An antibody against this site on the phage XkdN-like protein from Exiguobacterium faced a mixed chemical problem. Glutamates projected from the helices, while the adjoining loops presented a tryptophan and exposed backbone. Covering a carboxylate or a peptide group strips away its water, a cost that polar partners must repay, whereas an aromatic ring generally benefits from being covered.

Target sequence: MANQSLIEKLLKRQEEEVKVEVELKGLADTPFYVKLDKALYKELEKEASQTQGEKELPHSVYVERLDALVVVRSLHDHNENPVFTGELYEALGTWDATEIVKKVVTLAEELVIHQAAKECLGFIRLDKVKKENDALKN

Starting antibody Fv: VH: QVQLVQSGAEVKKPGASVKVSCKAFGYNFTRGTMHWVRQAPGQGLEWVGWINLVLGQTRYAQKFQGRVTMTRDTSISTAYMELSRLRSDDTAVYYCARSLWINEELTVSWGQGTMVTVSS VL: DIQMTQSPSSVSASVGDRVTIACQASQTISDQLNWYQQRPGKAPQLLIYKADELQSGVPSRFSGSGSGTDFTLTINSLQPEDFATYYCQQRYNTPLTFGGGTKLEIK

Modelled complex:
């Protein structure tokens, strides 16, 4: 019985879509979604760690890159389409996530997106975060 | 489909300016980016710069900064590149190329090229 | 500025051969690499974008691979119409830059 219950729990996790709804009122009154699963996160870690040649990447640069990649690769609009698209990157003249975030994302928006990303990865519970955020609004 | 038609060949003396036009035929001239790329005889491709067709923002390669101006006129679906203080090594075919992303697919349409010859 | 190094500068091959062209960036450009084909006297045409995405209408004998700094264009079963010069281009950051080109000669 305990083993069967654990099996059912693990199988249910395969069916769950990993996304968290967020409000970004500076951009639109419609909902946004942060979508970030383990597979995507590992790809972003790999991309953030890339260097030229044999140089070690300073940890602060790695963190800045990864944080920016999470923002630009995970954020989706109310139709669940990516917010950051090739058309936007081209208009900005860069595909470098750190430059994009610097140019078009507020610090407050970054914090909202990163909190949702932590929830996607299972670092924090969704219901606890929503409850705390709602209490702060009052 | 977007078709780009460029102005005709130009012969200029050193120190002069040239303005090449690139007229788009099709929808949505107010989307995407117009790039300018040149190719000297027998040589490779060299990016000159681009203009964002929505907002009119520009970026130029450093070697052209201060000598090139890119503009667009959305009312006649035309982009322009003006290169000043011409010298003999500016002799090249100048291409316009429109870059457009739709549904995460990239389309690049090229003009036929405009030969600019700079000689005494 | 991101320097693109393309090799070889020229290659001579027979119809039906497999040809591989290399392109190296001086820093990471993620997957933001285009390949262009330019036939003599013609404007370039896009073959591949995002390193490995074939443009609509491009024959499946063309393929691209790579990410980061090292990229390849492969032409399987070379055809007579593939006689052209091939350029890689990074579109990761302005100024956008091209490789020096590879002239493909068919014997």
């Amino acid at each position: 019985m305990a083993n069967q219950s654990l099996i059912e729990k693990l199988l249910k996790r395969q069916e769950e879509e990993v996304k968290v709804e967020v409000e970004l009122k500076g951009l639109a009154d419609t909902p946004f979604y942060v979508k970030l699963d383990k597979a995507l996160y590992k790809e972003l870690e790999k991309e953030a760690s890339q260097t030229q040649g044999e140089k070690e990447l300073p940890h602060s640069v790695y963190v800045e890159r990864l944080d920016a990649l999470v923002v630009v690769r995970s954020l989706h609009d109310h139709n669940e389409n990516p917010v950051f698209t090739g058309e936007l990157y081209e208009a900005l003249g860069t595909w470098d996530a750190t430059e994009i975030v610097k140019k078009v994302v507020t610090l407050a928006e970054e914090l909202v997106i990163h909190q949702a990303a932590k929830e996607c990865l299972g670092f924090i519970r969704l219901d606890k975060v929503k409850k705390e955020n709602d209490a702060l609004k009052n | 489909q977007v078709q780009l038609v460029q102005s005709g060949a130009e012969v200029k003396k050193p120190g002069a300016s040239v303005k090449v036009s690139c007229k788009a035929f099709g929808y949505n001239f107010t989307r995407g980016t117009m790039h300018w790329v040149r190719q000297a005889p027998g040589q490779g491709l060299e990016w000159v710069g681009w203009i964002n067709l929505v907002l009119g923002q520009t970026r130029y390669a450093q070697k052209f900064q201060g000598r090139v101006t890119m503009t667009r006129d959305t009312s006649i679906s035309t982009a322009y590149m003006e290169l000043s203080r011409l010298r003999s090594d500016d002799t090249a075919v100048y291409y316009c190329a429109r870059s457009l992303w739709i549904n995460e697919e990239l389309t690049v349409s090229w003009g036929q090229g405009t030969m600019v010859t700079v000689s005494s | 500025d991101i320097q693109m190094t393309q090799s070889p500068s020229s290659v001579s091959a027979s119809v039906g051969d497999r040809v591989t062209i290399a392109c190296q960036a001086s820093q990471t450009i993620s997957d933001q690499l285009n390949w262009y084909q330019q036939r003599p006297g013609k404007a370039p045409q896009l073959l591949i974008y995002k390193a490995d995405e074939l443009q609509s209408g491009v024959p499946s004998r063309f393929s691209g691979s790579g990410s980061g700094t090292d990229f390849t264009l492969t032409i399987n079963s070379l055809q007579p119409e593939d006689f052209a010069t091939y350029y890689c281009q990074q579109r990761y950051n302005t100024p956008l830059t091209f490789g020096g080109g590879t002239k493909l000669e068919i014997k």

All structures and binding outcomes described here were computed, and none was measured. Numbering is sequential along each chain, with antibody residues marked heavy or light. The starting Fv was the first working design, and each round was compared with the working design of the time.

Round 1 put tyrosine in place of light Thr28, glutamine in place of light Arg91 and glutamate in place of light Asn93. The threonine had hydrogen-bonded to target Gln50 and the asparagine to target Thr94, while the arginine had made a salt bridge with target Glu90 and a backbone hydrogen bond to target Trp95. The predicted outcome for engagement of the target was a large loss. No reliable pose emerged, plausibly because a positive partner was removed and an acid added beside an acidic surface.

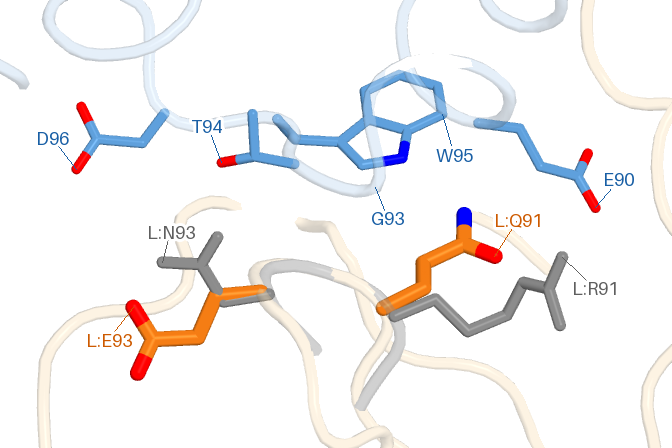
Light Glu93 and Gln91, overlaid on the earlier pose, are shown with target Glu90, Thr94 and Trp95, with old side chains gray, new ones orange and target residues blue. Throughout, dashed lines are the polar contacts of just the one model drawn; the discussion ignores those that don't recur across predictions.

Round 2 tested tyrosine in place of light Thr28 alone, at the position that had bonded to target Gln50. The binding outlook was likely positive, and this became the working design. The tyrosine lay against target Glu47 and Gln50 and hydrogen-bonded to that glutamate, which lost its bond to light Ser30. Heavy Asn52 also gained a bond to the backbone of target Ala91. The ring's broader contact probably helped.

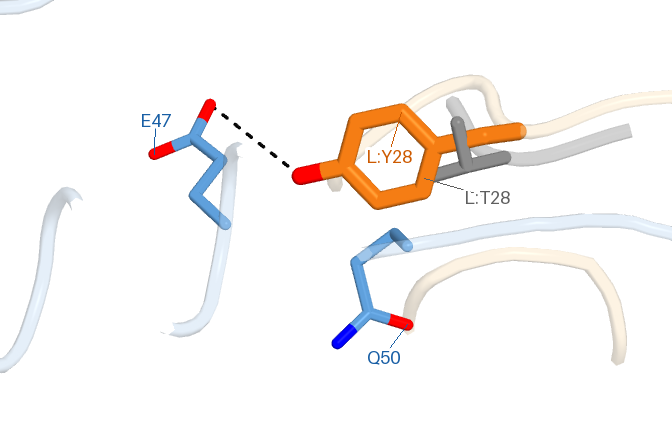
Tyrosine in place of light Thr28 is shown with target Glu47 and Gln50.

Round 3 put histidine in place of heavy Asn52, which had bonded to the backbone of target Ala91. Predicted binding stayed about where it was, and the substitution was not kept. Histidine rested against that alanine instead, the light Ser26 backbone bonded to target Gln52, and heavy Trp50 lost contact with target Gly93. These gains and losses may have canceled.

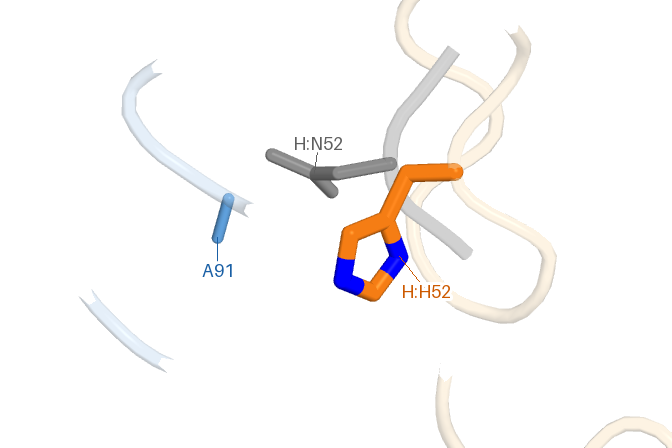
Histidine in place of heavy Asn52 is shown with target Ala91.

Round 4 put threonine in place of light Tyr28 and aspartate in place of both light Tyr92 and light Asn93. Light Tyr28 had contacted target Glu47 and Gln50, and the asparagine target Thr94. Light Tyr92 had lain against target Trp95 and Asp96, pairing backbones with the tryptophan. The variant's modelled grip was far looser than before, and it could not be placed with confidence. Lost aromatic packing and repulsion from target Asp96 were both plausible causes.

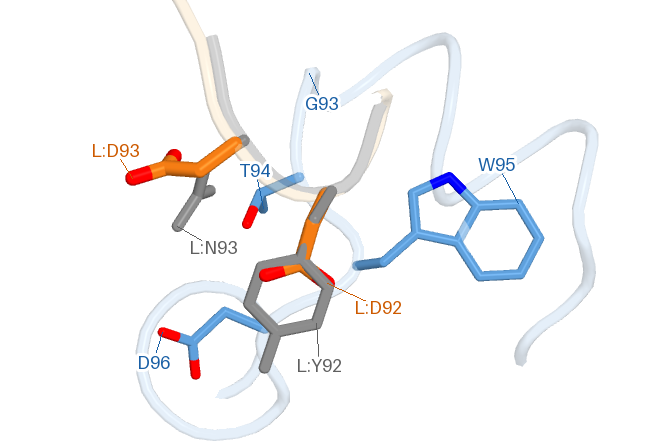
Light Asp92 and Asp93, overlaid on the earlier pose, are shown with target Thr94, Trp95 and Asp96.

Round 5 combined isoleucine in place of heavy Asn52 with threonine in place of both light Tyr28 and light Tyr92. The asparagine had bonded to target Ala91, and the tyrosines had covered target Glu47 and Gln50 and target Trp95 and Asp96, respectively. The computed outcome for engagement was a large loss. With no dependable structure, the removal of both rings was only a possible explanation.

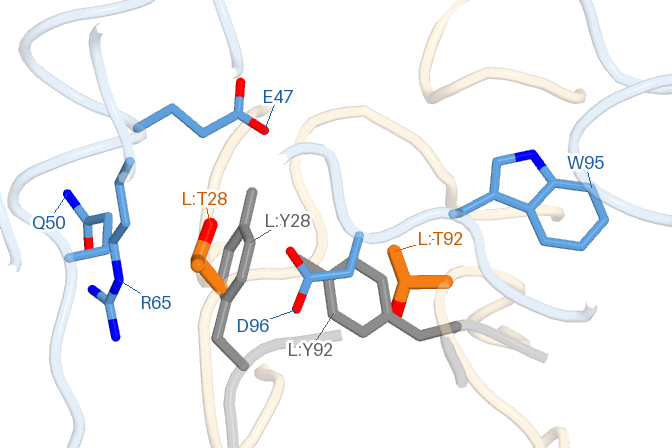
Threonines in place of light Tyr92 and Tyr28 are shown with target Glu47, Gln50, Trp95 and Asp96.

Round 6 put leucine in place of light Thr94, which had sat against target Gly93 and paired with its backbone. The predicted binding outlook was strongly negative, so threonine stayed. Leucine preserved both the packing and the backbone bond, so the contacts did not explain the result.

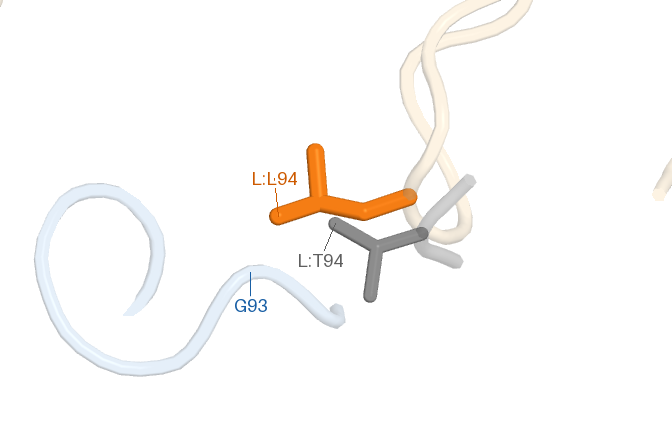
Leucine in place of light Thr94 is shown with target Gly93.

Round 7 put aspartate in place of heavy Glu104, which had hydrogen-bonded to the backbone of target Gly86. Predicted binding went down. Aspartate made no lasting contact, and the bond from heavy Asn52 to target Ala91 also disappeared. Since the charge was unchanged, the side chain was probably a methylene too short.

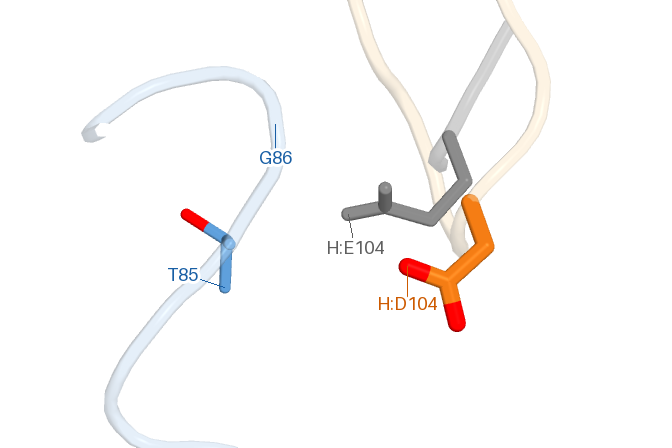
Aspartate in place of heavy Glu104 is shown with target Thr85 and Gly86.

Round 8 put histidine in place of light Tyr92, the residue lying against target Trp95 and Asp96. The expected grip was much looser than before, and no convincing pose was found. Histidine could in principle make the same backbone bond, which suggested that its smaller, more polar ring was a poor substitute for the phenol.

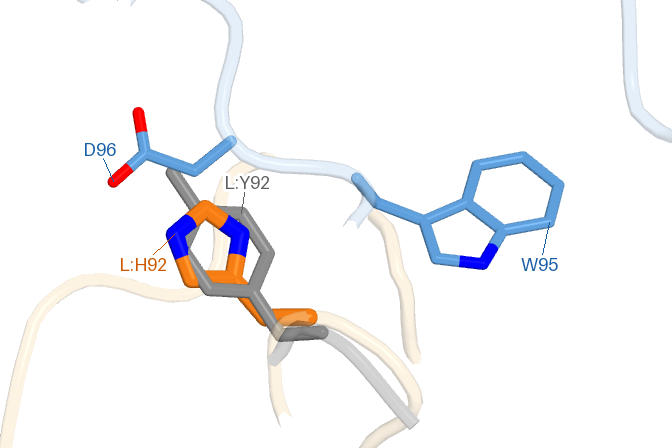
Histidine in place of light Tyr92 is shown with target Trp95 and Asp96.

Round 9 put histidine in place of heavy Thr33 and asparagine in place of both heavy Trp101 and light Tyr28. Both heavy residues had hydrogen-bonded to target Glu90, and the indole had also covered target Gly86, Glu87 and Trp95. The tyrosine had contacted target Glu47 and Gln50. The predicted outcome for engagement was a large loss, with the binding mode unresolved. Disruption around target Glu90 was a likely cause, though no substitution was isolated.

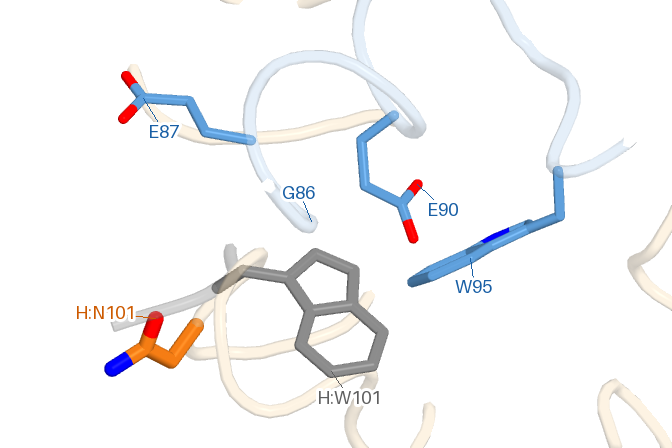
Asparagine in place of heavy Trp101 is shown with target Gly86, Glu87, Glu90 and Trp95.

Round 10 put serine in place of heavy Arg31, phenylalanine in place of light Tyr92 and serine in place of light Asn93. The arginine had formed a salt bridge with target Glu87, and the light pair had contacted target Thr94, Trp95 and Asp96. The computed binding outlook was strongly negative, and no trustworthy pose resulted. Losing a charge, a hydroxyl and an amide together may have removed too much polar complementarity.

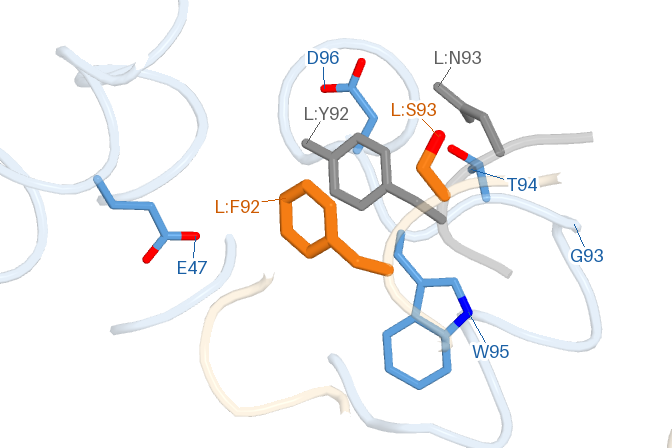
Light Phe92 and Ser93 are shown with target Glu47, Thr94, Trp95 and Asp96.

Round 11 put glutamine in place of light Asn93, the hydrogen-bond partner of target Thr94. Modelled binding went down. Glutamine only grazed target Gly93, Thr94 and Asp96, suggesting that the longer side chain carried its amide out of bonding position.

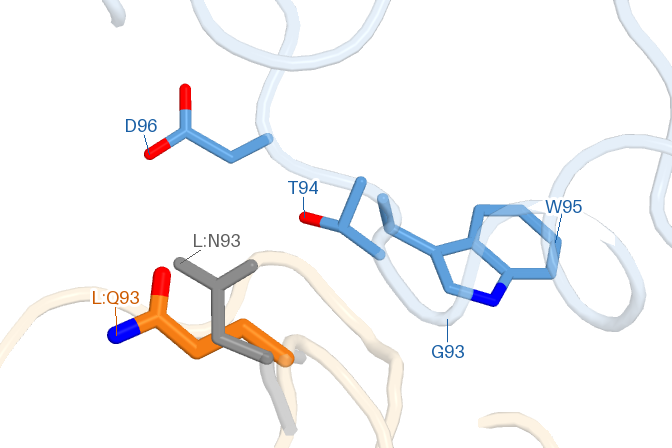
Glutamine in place of light Asn93 is shown with target Gly93 through Asp96.

Round 12 put asparagine in place of light Arg91, the salt-bridge partner of target Glu90. The variant's predicted grip was far looser than before, and its placement was uncertain. Short and neutral, asparagine probably could neither reach the carboxylate nor offset its charge.

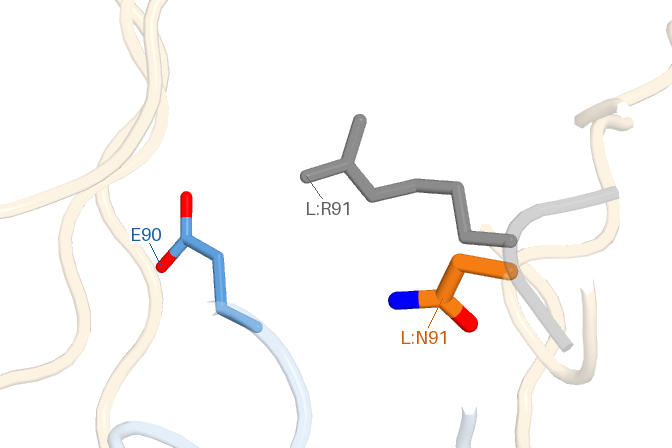
Asparagine in place of light Arg91 is shown with target Glu90.

Round 13 put histidine in place of heavy Asn52, threonine in place of light Tyr28 and serine in place of light Leu96. The asparagine had bonded to target Ala91, the tyrosine had contacted target Glu47 and Gln50, and the leucine had made no persistent contact. The predicted outcome for engagement was an improvement, and all three substitutions entered the working design.

Histidine lay against target Ala91, threonine bonded to and rested on target Gln50, and light Ser30 regained its bond to target Glu47. Heavy Trp50 lost contact with target Gly93. Because histidine alone had been neutral and threonine had ranked below tyrosine, light Ser96 or the combination was implicated. That serine had no stable target contact, so any effect was presumably indirect.

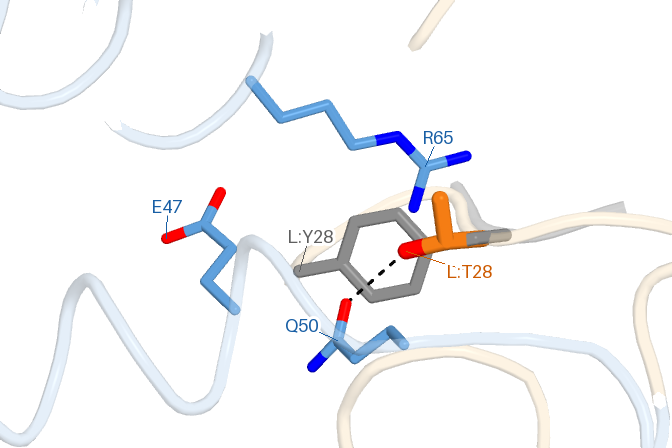
Threonine in place of light Tyr28 is shown with target Glu47, Gln50 and Arg65.

Round 14 put tryptophan in place of heavy Arg59, leucine in place of heavy Glu104 and arginine in place of light Tyr92. Heavy Arg59 had only brushed target Leu92, the glutamate had contacted target Thr85 and Gly86, and the tyrosine had covered target Trp95 and Asp96. The modelled binding outlook was strongly negative, with no reliable complex. This agreed with the earlier losses at heavy Glu104 and light Tyr92, leaving the tryptophan's effect unknown.

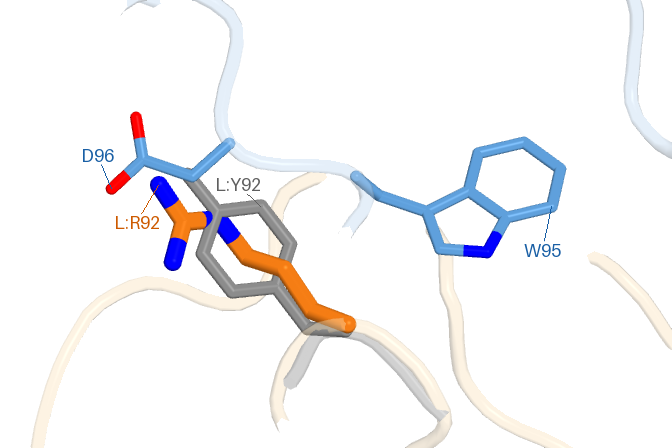
Arginine in place of light Tyr92, overlaid on the earlier pose, is shown with target Trp95 and Asp96.

Round 15 put lysine in place of light Asp31, threonine in place of light Glu53 and leucine in place of light Thr94. Neither acid had consistently touched the target, while light Thr94 had sat against target Gly93 and bonded to it through both backbone and side chain. Predicted binding went up, and this became the working design.

Leucine kept the packing and the backbone bond, and the other new residues made no lasting contact. Light Ser30 settled against target Glu47, and framework residue light Ser67 bonded to target Gln50. Reduced negative charge may have suited the acidic site. Leucine alone had fared far worse in round 6, so either its effect depended on context or its companions outweighed it.

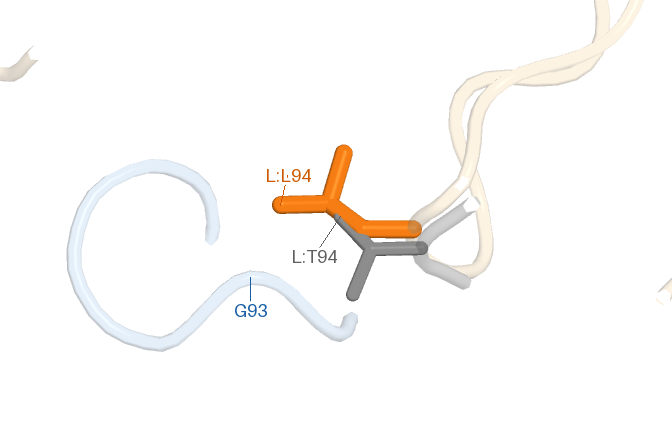
Leucine in place of light Thr94 is shown beside target Gly93.

Round 16 put tyrosine in place of heavy Arg59, asparagine in place of heavy Ser99 and threonine in place of heavy Trp101. The arginine had skimmed target Leu92 and Gly93. The serine and tryptophan had both bonded to target Glu90, with the indole also covering its neighbors. The computed grip was far looser than before, and no pose was dependable. As in round 9, disturbing that glutamate's partners was the likely cause.

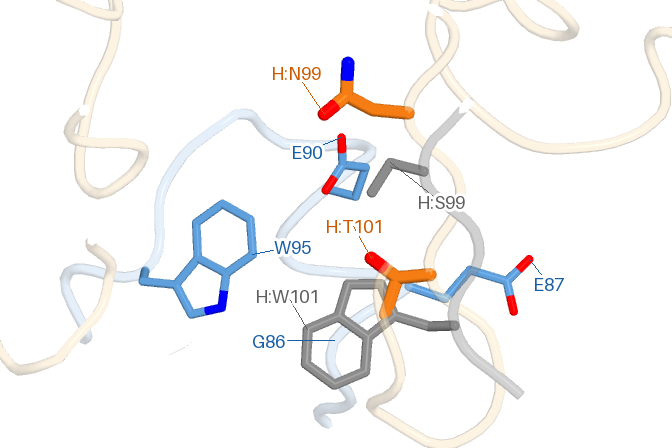
Heavy Thr101 and Asn99 are shown with target Gly86, Glu87, Glu90 and Trp95.

Round 17 put arginine in place of both heavy Gln57 and light Ser30, and phenylalanine in place of light Leu94. The glutamine had grazed target Ala91, the serine had bonded to target Glu47, and the leucine had paired with target Gly93. The predicted outcome for engagement was a loss, and the working design stood.

Heavy Arg57 bonded to the backbone of target Ala91, heavy Trp50 engaged target Glu90, and phenylalanine kept the glycine contacts. Light Arg30 formed a salt bridge with target Glu47 but approached target Arg73, while target Gln50 lost its packing with light Thr28 and its bond to light Ser67. Repulsion and these losses may have outweighed the gains.

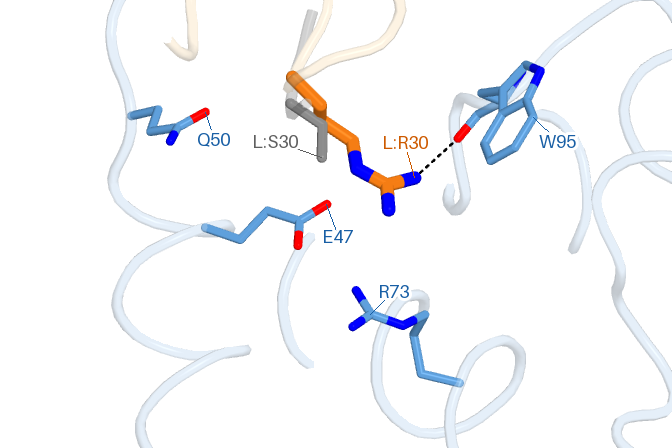
Arginine in place of light Ser30 is shown with target Glu47, Gln50, Arg73 and Trp95.

The best design overall came from round 15. Its interface was modelled with confidence, and its predicted binding was far better than that of the start, from which it differed by heavy His52 and light Lys31, Thr53, Leu94 and Ser96.

Final sequence: VH: QVQLVQSGAEVKKPGASVKVSCKAFGYNFTRGTMHWVRQAPGQGLEWVGWIHLVLGQTRYAQKFQGRVTMTRDTSISTAYMELSRLRSDDTAVYYCARSLWINEELTVSWGQGTMVTVSS VL: DIQMTQSPSSVSASVGDRVTIACQASQTISKQLNWYQQRPGKAPQLLIYKADTLQSGVPSRFSGSGSGTDFTLTINSLQPEDFATYYCQQRYNLPSTFGGGTKLEIK

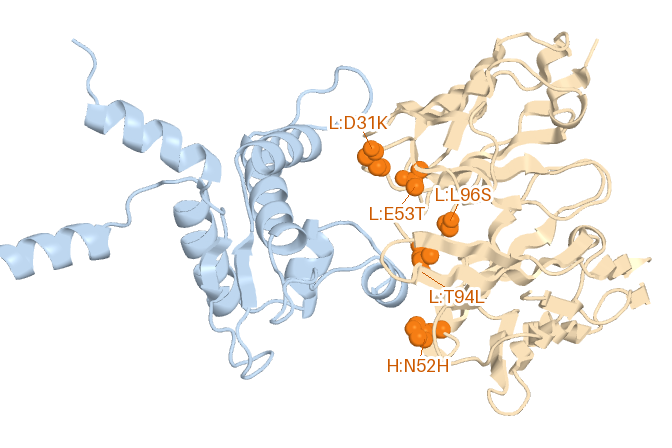
The whole final complex is shown with the target pale blue, the binder pale orange and the side chains that differ from the start as orange spheres.

The predictions favored surrounding target Glu90 with a long positive side chain at light Arg91 and hydrogen-bond donors at heavy Thr33, His35, Ser99 and Trp101, the last also supplying broad aromatic packing. Of these, only the arginine was tested alone. Along target Gly93 through Asp96, they favored backbone pairing, tyrosine at light 92 and the short amide of light Asn93. Heavy Glu104 appeared to need its full length to reach target Gly86, and heavy Arg31 remained paired with target Glu87.

Near target Glu47 and Gln50, the best design used small hydroxyl side chains at light 28, 30 and 67, although tyrosine at light 28 had helped in an earlier background. Fewer light-chain acids, light Ser96 and light Leu94 were favored only within combinations. The predictions argued against replacing light Tyr92 or changing the reach of heavy Glu104 or light Asn93. On the weaker evidence of combined substitutions, they also argued against shrinking heavy Trp101, adding acids opposite target Asp96 and placing positive charge close to target Arg73.